Target: Phage associated protein, from Neisseriaceae (this sequence may be one domain of it): MHTFDLTWGLPHNGRTCRRAVLRPLTIGGELAAIAEIDELPPLADDAAASAQTERGVRETLIYWSHQISIEGVPPDVLTADYLMDNLVSEDYKQILGEMAILVKKSTAASDGHAPDETAAQAETGA

Binder: the starting design, a minibinder: MSELFREFLRLIAEYRAKKRNGEDTSEVRDEIYDLVERIAKDDDVSDEEDFEVPHILNKVLFYQ

The two are predicted to dock like this:
């Protein structure tokens, strides 16, 4: 779990909410994110670069919406669309950096405590 | 293209090559996230480059 304050913050009920908590993606959060991404309109094969960038950002925000809590913003308000409309690019970069810290700490601990069913897997790769 | 983003893409390519070959990727993955931390703080990386970083991570590394 990783706590920090957004520089610009997010608006809710006339307040600017800054206190963020990042958590590792749960299995339930991952499955929900995958389902939400599956519901997005497919990109055309020849989609413009800007459409590809927007899709990438939207998918990222879908995952982050299952990993981020903001003090003062109800979980059902904190959606990918809410983030797309309200998260400024400076705060997006801040979350990117804090997420990298979280993932690095989580994977270091997980690698040392690898799941039992994958203990022999370390020799075979993947 | 910024120098940090170019290095990020190089590390991503190295990760993919190691994964395809069945080699251990843990060290390259750690280097990638260290670099992402630097990218997030660097003013010379463009907004478009910053937007692409987590998209690439999700496609290549996020689930493993």
């Amino acid at each position: 779990m990783h706590t920090f304050d957004l520089t610009w913050g997010l608006p809710h009920n006339g307040r600017t909410c800054r206190r963020a908590v990042l958590r590792p993606l749960t299995i339930g959060g991952e499955l929900a994110a995958i389902a939400e991404i599956d519901e997005l309109p497919p990109l055309a094969d020849d989609a413009a670069a800007s459409a590809q960038t927007e899709r990438g950002v939207r998918e990222t925000l879908i995952y982050w919406s299952h990993q981020i809590s903001i003090e003062g913003v109800p979980p059902d308000v904190l959606t990918a669309d809410y983030l797309m409309d309200n998260l400024v690019s400076e705060d997006y970069k801040q979350i990117l950096g804090e997420m990298a810290i979280l993932v690095k700490k989580s994977t270091a601990a997980s690698d040392g405590h690898a799941p039992d069913e994958t203990a022999a897997q370390a020799e075979t790769g993947a | 293209m910024s120098e940090l983003f170019r290095e990020f893409l190089r590390l991503i390519a190295e990760y993919r090559a190691k994964k395809r070959n069945g080699e251990d990727t843990s060290e390259v993955r750690d280097e990638i996230y260290d670099l992402v931390e630097r990218i997030a703080k660097d003013d010379d990386v463009s907004d478009e480059e910053d937007f692409e970083v987590p998209h690439i991570l999700n496609k290549v590394l996020f689930y493993q």

Everything below is in silico: a model predicts both the structures and how well each variant binds, and nothing has been measured.

### Round 1: positions 51 and 63

Two replacements enter together: phenylalanine 51 to valine and tyrosine 63 to aspartate. In the starting design, binder Phe51 sits on the third helix and packs against target Thr53, Val57, Ser89 and Tyr92. Binder Tyr63, in the loop at the end of the chain, packs on the target's own Tyr63 and hydrogen-bonds to it.

Swapped into the starting design, the pair is predicted to impair binding to the target. The starting design remains the current lead.

Val51 keeps only target Val57, and Asp63 has no lasting partner. Binder Asp47 also loses its salt bridge with target Lys93, although the backbone of binder Asp42 gains a hydrogen bond to that lysine and binder Phe62 now packs on target Glu30. A likely factor is that valine is smaller than phenylalanine and not aromatic, so it covers less of the target. The round cannot separate the two replacements.

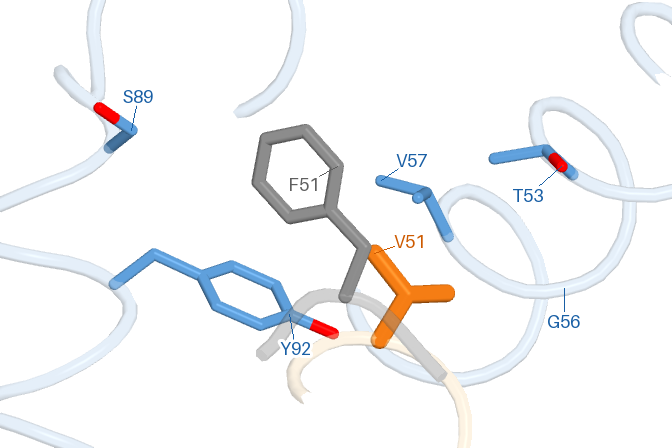
Phenylalanine 51 to valine, near target Thr53, Gly56, Val57, Ser89 and Tyr92, with the old side chain in gray, the new one in orange and the target's residues in blue. Here and below, any dashes link polar atoms that lie close in one sampled model; a bond that most other predictions lack is treated as absent in the text.

### Round 2: position 37

One replacement is made: glutamate 37 to phenylalanine. Binder Glu37 lies on the second helix, where it packs against target Ile101.

Versus the current lead, the Phe37 variant is probably much the weaker binder. The lead is unchanged.

The model does not settle on a trustworthy placement for this variant, so its new contacts cannot be read. Phenylalanine is bulkier than glutamate and carries no charge; either difference may be what this position fails to accept, even with a hydrophobic isoleucine nearby.

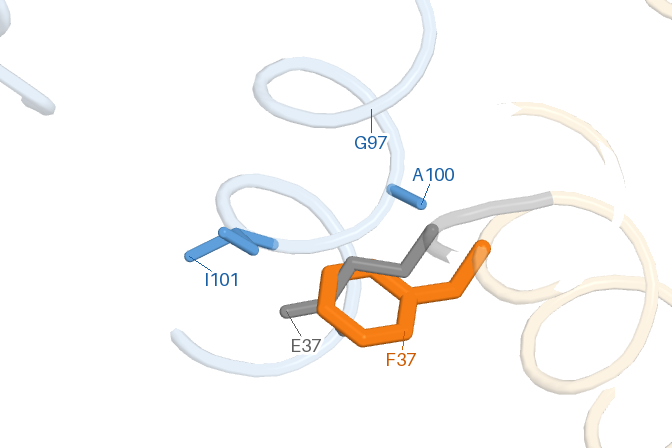
Glutamate 37 to phenylalanine, near target Gly97, Ala100 and Ile101.

### Round 3: positions 34 and 52

The replacements are aspartate 34 to glutamine and glutamate 52 to tyrosine. Binder Asp34, on the second helix, forms a salt bridge with target Lys104. Binder Glu52, on the third helix, only grazes target Thr53.

What this pair does to binding, by prediction, is weaken it severely. The current lead stays in place.

Again the predicted arrangement is too uncertain to assign new contacts. Glutamine is polar but uncharged, so it cannot replace the salt bridge to Lys104, and that is a plausible part of the loss. How much Tyr52 adds to the damage is unknown.

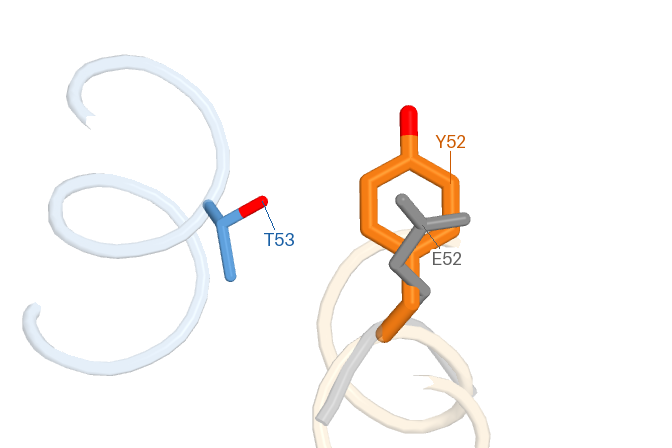
Glutamate 52 to tyrosine, near target Thr53, with the variant laid onto the earlier design's pose.

### Round 4: positions 47 and 50

Here aspartate 47 becomes tryptophan and aspartate 50 becomes glutamate. Both binder residues are on the third helix, and both form salt bridges with target Lys93; Asp50 packs against that lysine as well.

Mutant Trp47 and Glu50: predicted target binding diminished. The current lead is kept.

No reliable pose emerges, so the fate of the contacts with Lys93 is unclear. Glu50 preserves the negative charge, whereas Trp47 replaces a charged side chain with a large, neutral aromatic one. That change at position 47 may contribute, but the round does not isolate it.

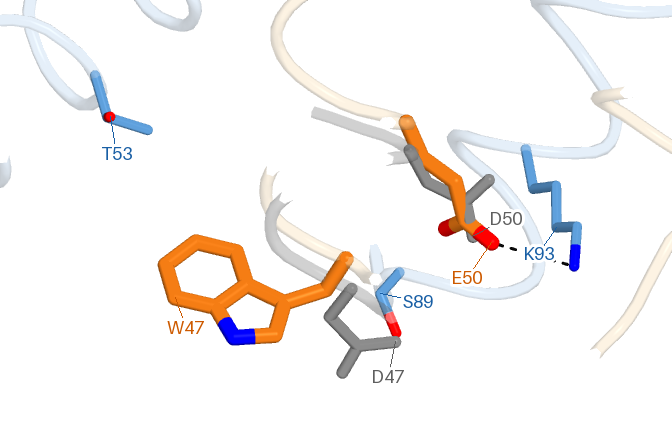
Aspartate 47 to tryptophan and aspartate 50 to glutamate, near target Thr53, Ser89 and Lys93.

### Round 5: positions 22 and 36

Glycine 22 is replaced by valine, and valine 36 by phenylalanine. Binder Gly22 is in a loop with no lasting contact to the target. Binder Val36, on the second helix, packs against target Leu96 and Ala100.

Swapped into the current lead, this pair is predicted to impair binding to the target by a wide margin. The lead does not change.

The model offers no dependable placement for either new side chain. Phenylalanine is hydrophobic like valine but considerably larger, so size may be the difficulty at position 36. The loop replacement could also be responsible, since glycine allows backbone shapes that valine does not.

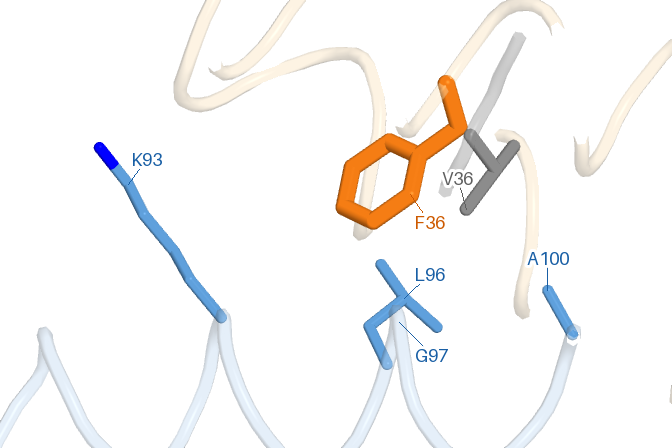
Valine 36 to phenylalanine, near target Lys93, Leu96, Gly97 and Ala100.

### Round 6: position 50

A single replacement is tested: aspartate 50 to valine. In the current lead, binder Asp50 packs against target Lys93 and forms a salt bridge with it.

Versus the current lead, the Val50 variant is probably the stronger binder. It becomes the new lead.

Val50 packs on target Tyr92 as well as Lys93. The backbone of binder Asp42 gains a hydrogen bond to Lys93, while binder Asp47 loses its salt bridge there. The likely reason for the gain is that a hydrophobic side chain suits contact with aromatic Tyr92 better than a charged one does, and this appears to outweigh the lost charge pairing. Because valine came alone, the predicted gain belongs to it.

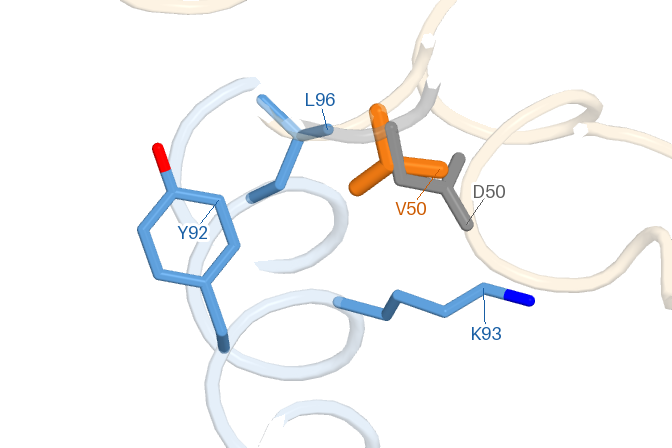
Aspartate 50 to valine, near target Tyr92, Lys93 and Leu96.

### Round 7: positions 55 and 63

The replacements are histidine 55 to aspartate and tyrosine 63 to asparagine. Binder His55, on the third helix, packs on target Gly56. Binder Tyr63, in the end loop, now packs on target Glu30 and target Tyr63.

What this pair does to binding, by prediction, is leave it about as it is. The Val50 design remains the current lead.

The binder shifts in its predicted pose. Asp55 comes close to target Glu59, a residue of the same charge, while Asn63 has no steady contact and the hydrogen bond from the backbone of Asp42 to Lys93 disappears. These changes look unfavorable, so the contacts do not explain why the prediction holds level.

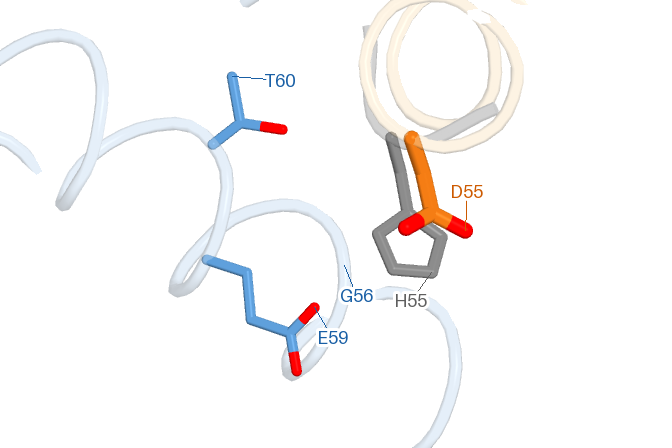
Histidine 55 to aspartate, near target Gly56, Glu59 and Thr60.

### Round 8: position 40

Alanine 40 is replaced by asparagine. Binder Ala40, on the second helix, makes only slight contact with target Lys93 and Gly97.

Mutant Asn40: predicted target binding strongly diminished. The current lead is retained.

Asn40 actually touches more of the target than alanine did: its side chain hydrogen-bonds to the backbone of Lys93 and packs on Lys93 and Leu96. Binder Asp47 also regains its salt bridge with Lys93. Elsewhere, however, Glu37 loses Ile101, Val50 loses Tyr92, and the backbone of Asp42 loses its hydrogen bond to Lys93. Asparagine is larger and more polar than alanine, and accommodating it may cost these neighboring contacts. New contacts at one position need not improve the whole interface.

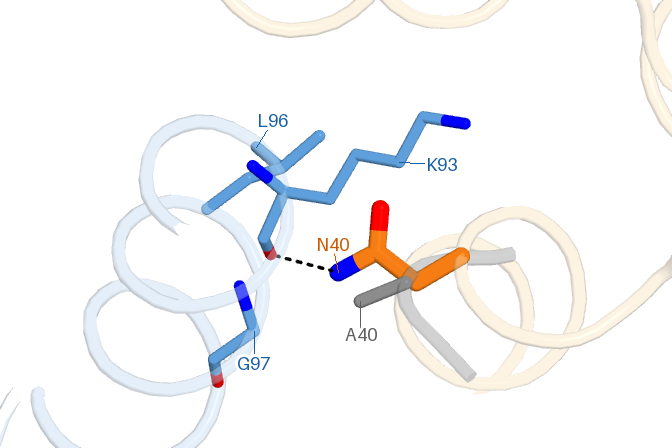
Alanine 40 to asparagine, near target Lys93, Leu96 and Gly97.

### Round 9: positions 29 and 42

Arginine 29 becomes threonine, and aspartate 42 becomes leucine. Binder Arg29, on the second helix, just brushes target Thr107 in the current lead. Binder Asp42 lies in the loop before the third helix and hydrogen-bonds to target Lys93 through its backbone.

Swapped into the current lead, the pair is predicted not to alter binding to the target appreciably. The lead stands.

Thr29 has no steady contact, but little was there to lose. Leu42 keeps the hydrogen bond to Lys93, as it can, because the backbone makes that bond and not the side chain. Binder Asp43 also gains a salt bridge with the same lysine.

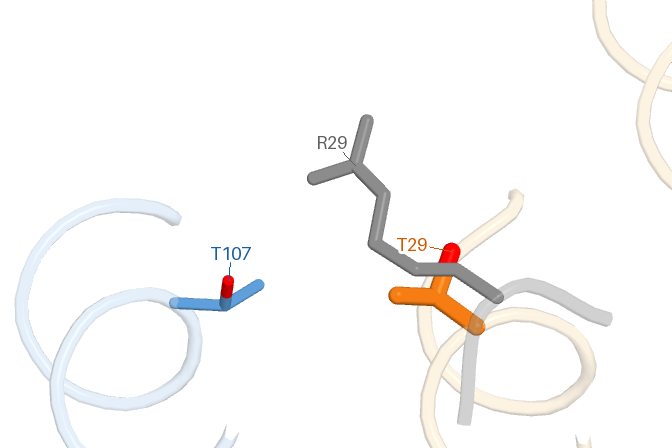
Arginine 29 to threonine, near target Thr107.

### Round 10: positions 53 and 62

This round combines valine 53 to leucine with phenylalanine 62 to tyrosine. Binder Val53, on the third helix, packs on target Leu96. Binder Phe62, in the end loop, has no steady target contact in the current lead.

Versus the current lead, the Leu53 and Tyr62 variant is probably the weaker binder. The lead is unchanged.

Leu53 packs on Leu96 just as valine did, and Tyr62 finds no steady partner. The listed contacts therefore do not explain the loss, and neither replacement can be singled out.

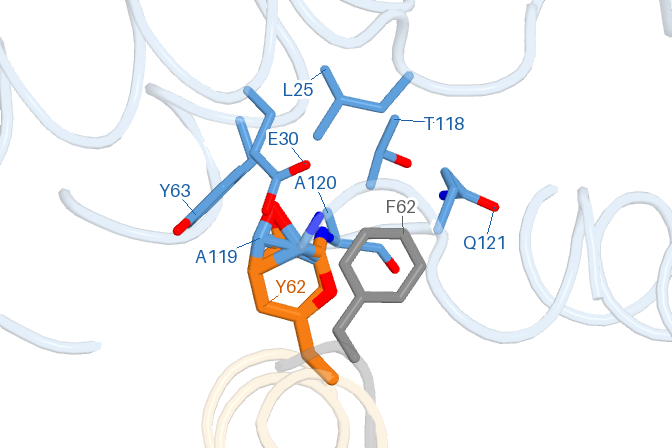
Phenylalanine 62 to tyrosine, near target Leu25, Glu30, Tyr63, Thr118, Ala119, Ala120 and Gln121.

### Round 11: positions 36 and 43

Valine 36 is replaced by isoleucine, and aspartate 43 by glutamine. Binder Val36 packs against target Leu96 and Ala100 from the second helix. Binder Asp43, in the loop before the third helix, has only light contact with target Lys93.

What this pair does to binding, by prediction, is leave it essentially as it is. The current lead carries on.

Ile36 packs on the same two residues. It is hydrophobic and only modestly larger than valine, which probably makes it an easy substitute. Gln43 loses its light contact, the pose shifts, and at Lys93 the salt bridge from Asp47 returns while the hydrogen bond from the backbone of Asp42 is lost.

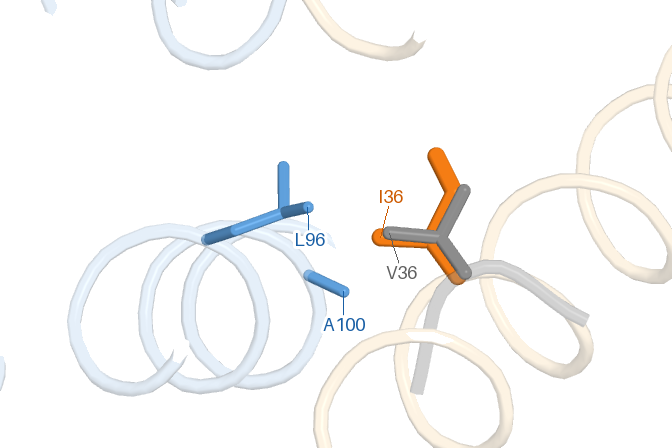
Valine 36 to isoleucine, near target Leu96 and Ala100.

### Round 12: position 48

Glutamate 48 is replaced by asparagine. This binder residue is on the third helix but has no steady contact with the target.

Mutant Asn48: predicted target binding preserved, or very nearly so. The current lead stays the same.

Asn48 has no steady contact either. The replacement removes a negative charge, but with no target partner at this position the change probably has little to act on.

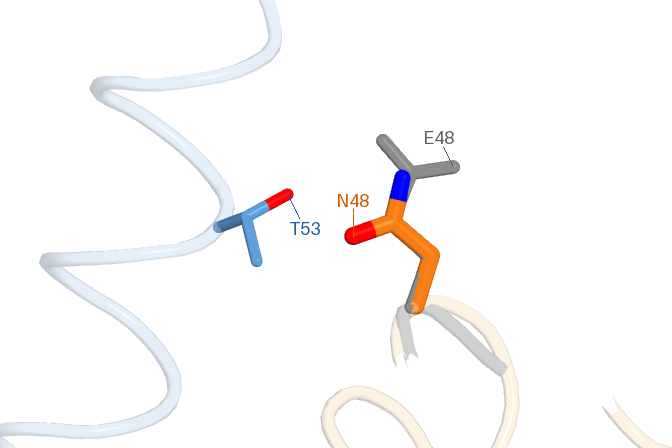
Glutamate 48 to asparagine, near target Thr53.

### Round 13: positions 40 and 58

Alanine 40 becomes serine, and asparagine 58 becomes arginine. Binder Ala40 makes slight contact with target Lys93 and Gly97. Binder Asn58, further along the third helix, barely reaches target Thr60 and Tyr63.

Swapped into the current lead, the pair is predicted to boost binding to the target. The Ser40 and Arg58 design becomes the new lead.

Arg58 forms a salt bridge with target Glu59, hydrogen-bonds to Thr60, and packs on Glu59 and Tyr63. Ser40 packs on Lys93. The pose shifts, and binder Phe62 now packs on Glu30. Arginine's positive charge suits Glu59, so it is a plausible source of the gain, but the round does not separate it from serine.

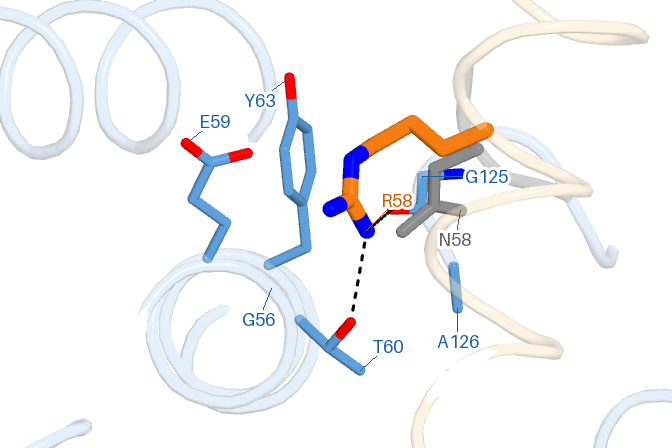
Asparagine 58 to arginine, near target Gly56, Glu59, Thr60, Tyr63, Gly125 and Ala126.

### Round 14: positions 39 and 47

The replacements are isoleucine 39 to phenylalanine and aspartate 47 to leucine. Binder Ile39, on the second helix, lightly touches target Lys93. Binder Asp47, on the third helix, now hydrogen-bonds to target Ser89.

Versus the current lead, the Phe39 and Leu47 variant is probably the weaker binder. The lead is kept.

Phe39 still touches Lys93 only lightly. Leu47 packs on Ser89, but its hydrocarbon side chain cannot hydrogen-bond to that polar residue, which may be part of the loss. Binder Ser40 also loses its packing on Lys93, and Phe51 loses both its packing on Ser89 and a backbone hydrogen bond to Tyr92.

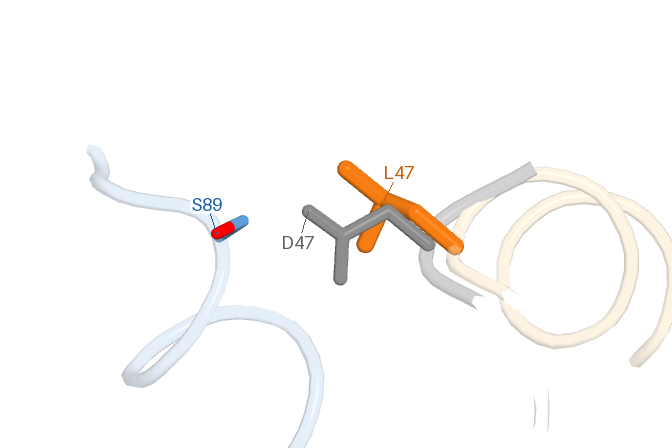
Aspartate 47 to leucine, near target Ser89.

### Round 15: positions 33 and 55

Tyrosine 33 is replaced by phenylalanine, and histidine 55 by aspartate. Binder Tyr33, on the second helix, packs on target Ala100 and Val103. Binder His55, on the third, packs on target Gly56.

What this pair does to binding, by prediction, is strengthen it. The Phe33 and Asp55 design becomes the new lead.

Phe33 keeps its two partners and also packs on Lys104. Asp55 still packs on Gly56, though it sits near the like-charged Glu59. In the end loop, Tyr63 gains Val103 and Gln64 gains target Tyr63, while Phe62 loses Glu30. The added packing fits the prediction, but it does not show which replacement matters.

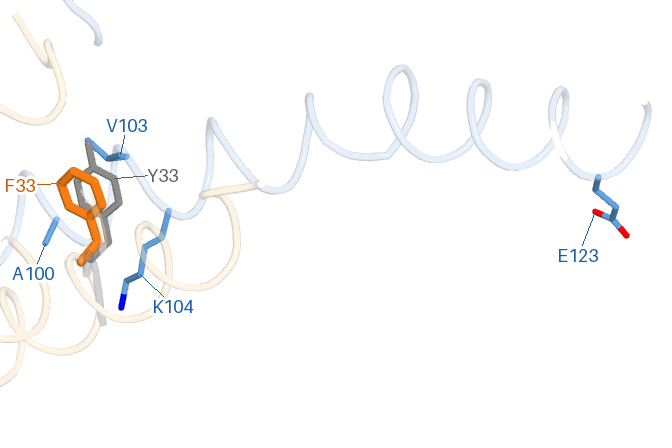
Tyrosine 33 to phenylalanine, near target Ala100, Val103, Lys104 and Glu123.

### Round 16: positions 33 and 54

Phenylalanine 33 returns to tyrosine, and proline 54 becomes alanine. Binder Phe33 packs on target Ala100, Val103 and Lys104. Binder Pro54, on the third helix, packs on target Thr60, Tyr92 and Leu96.

Mutant Tyr33 and Ala54: predicted target binding enhanced. This design becomes the new lead, with Asp55 retained.

Tyr33 holds the same three partners as phenylalanine. The smaller Ala54 keeps Tyr92 and Leu96 but gives up Thr60. Binder Arg29 gains a salt bridge with Asp111, Asp30 packs on Lys104, and Phe62 packs on Met99. Against that, Glu37 loses a salt bridge with Lys104, Phe51 loses Ser89, and Asp55 loses its packing on Gly56. With gains and losses mixed, the contacts give no clear single cause.

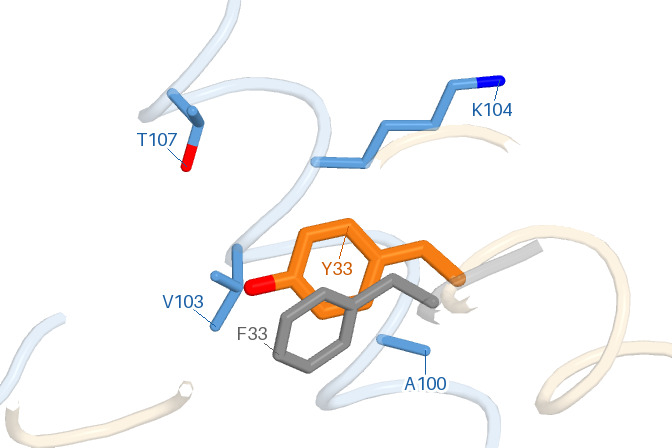
Phenylalanine 33 to tyrosine, near target Ala100, Val103, Lys104 and Thr107.

### Round 17: positions 51 and 55

Phenylalanine 51 becomes alanine, and aspartate 55 becomes lysine. Binder Phe51 packs on target Thr53, Val57 and Tyr92. Binder Asp55 now makes only slight contact with Gly56 and Thr60.

Swapped into the current lead, the pair is predicted to impair binding to the target. The lead does not change.

Ala51 merely skims the residues that phenylalanine covered, and Lys55 touches only Thr60, lightly. Asp47 loses its hydrogen bond to Ser89, Ala54 loses Leu96, and Phe62 loses Ala100. The loss of a large aromatic side chain at position 51 is a likely contributor, though the effect of Lys55 is not isolated.

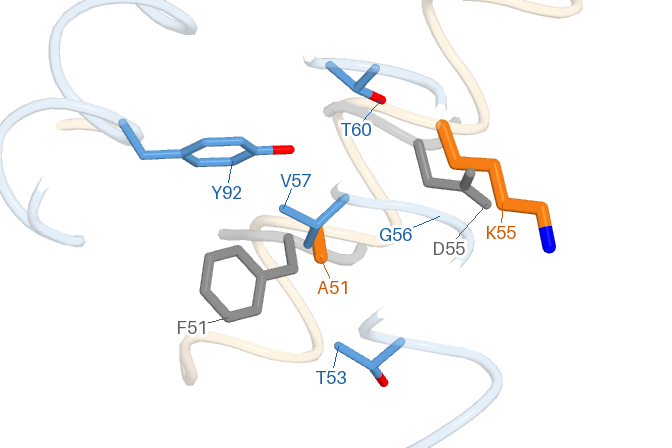
Phenylalanine 51 to alanine and aspartate 55 to lysine, near target Thr53, Gly56, Val57, Thr60 and Tyr92.

### Round 18: positions 33 and 47

Tyrosine 33 is replaced by alanine, and aspartate 47 by serine. Binder Tyr33 packs on target Ala100, Val103 and Lys104, and binder Asp47 hydrogen-bonds to target Ser89.

Versus the current lead, the Ala33 and Ser47 variant is probably the weaker binder. The lead remains the design with Tyr33 and Ala54.

Ala33 still packs on all three residues, but it is much smaller and has no aromatic ring, so it probably fills the site less well. Ser47 only grazes Ser89. Arg29 gains a hydrogen bond to Ser106 but loses Thr107, Asp30 loses Lys104, and Glu37 loses Ile101. Asp55 is again close to Glu59. The two replacements cannot be told apart.

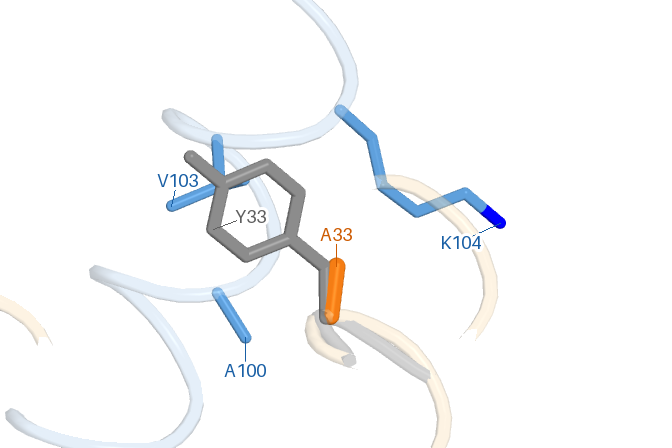
Tyrosine 33 to alanine, near target Ala100, Val103 and Lys104, with the old binder laid onto the new pose.

### The best design

The overall best is the lead from round 16, predicted to bind far better than the starting design. It differs from the start by Ser40, Val50, Ala54, Asp55 and Arg58.

Final design: MSELFREFLRLIAEYRAKKRNGEDTSEVRDEIYDLVERISKDDDVSDEEVFEVADILRKVLFYQ

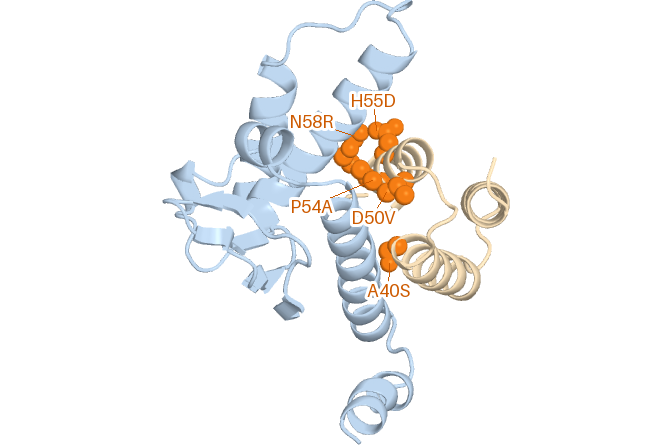
The whole final complex, with the target in pale blue, the binder in pale orange and the side chains that differ from the start as orange spheres.

### What this target wants from a binder

The predictions favor a hydrophobic center with charged and polar contacts around it. On the second helix, position 36 needs a modest aliphatic side chain against target Leu96 and Ala100: valine and isoleucine both serve, while phenylalanine fares badly in a paired test. Position 33 suits an aromatic residue, with tyrosine and phenylalanine both appearing in improved designs.

On the third helix, position 50 favors valine beside Tyr92 and Lys93, the clearest lesson here because it was tested alone. Position 51 favors phenylalanine over Thr53, Val57 and Tyr92; both smaller replacements lose, though each had company. Valine 53 is best left alone, with the same caution.

Charge matters where it has a partner. Aspartate 34 faces Lys104, and arginine 58 reaches Glu59 and Thr60. Aspartate 47 pairs with Lys93 or Ser89 depending on the pose, and tryptophan, leucine and serine there all accompany losses. Glutamate 37 should stay, since phenylalanine alone is strongly disfavored.

Position 40 should stay small: asparagine alone is costly, while serine appears in an improved pair. Alanine 54 and aspartate 55 belong to the best design, but their separate contributions are unknown. Position 48 tolerates change, and position 42 can contribute through its backbone whatever its side chain. Above all, the predictions advise against bulk in the tight parts of the second helix, against shrinking the aromatic anchors, and against judging a replacement by its own new contacts alone.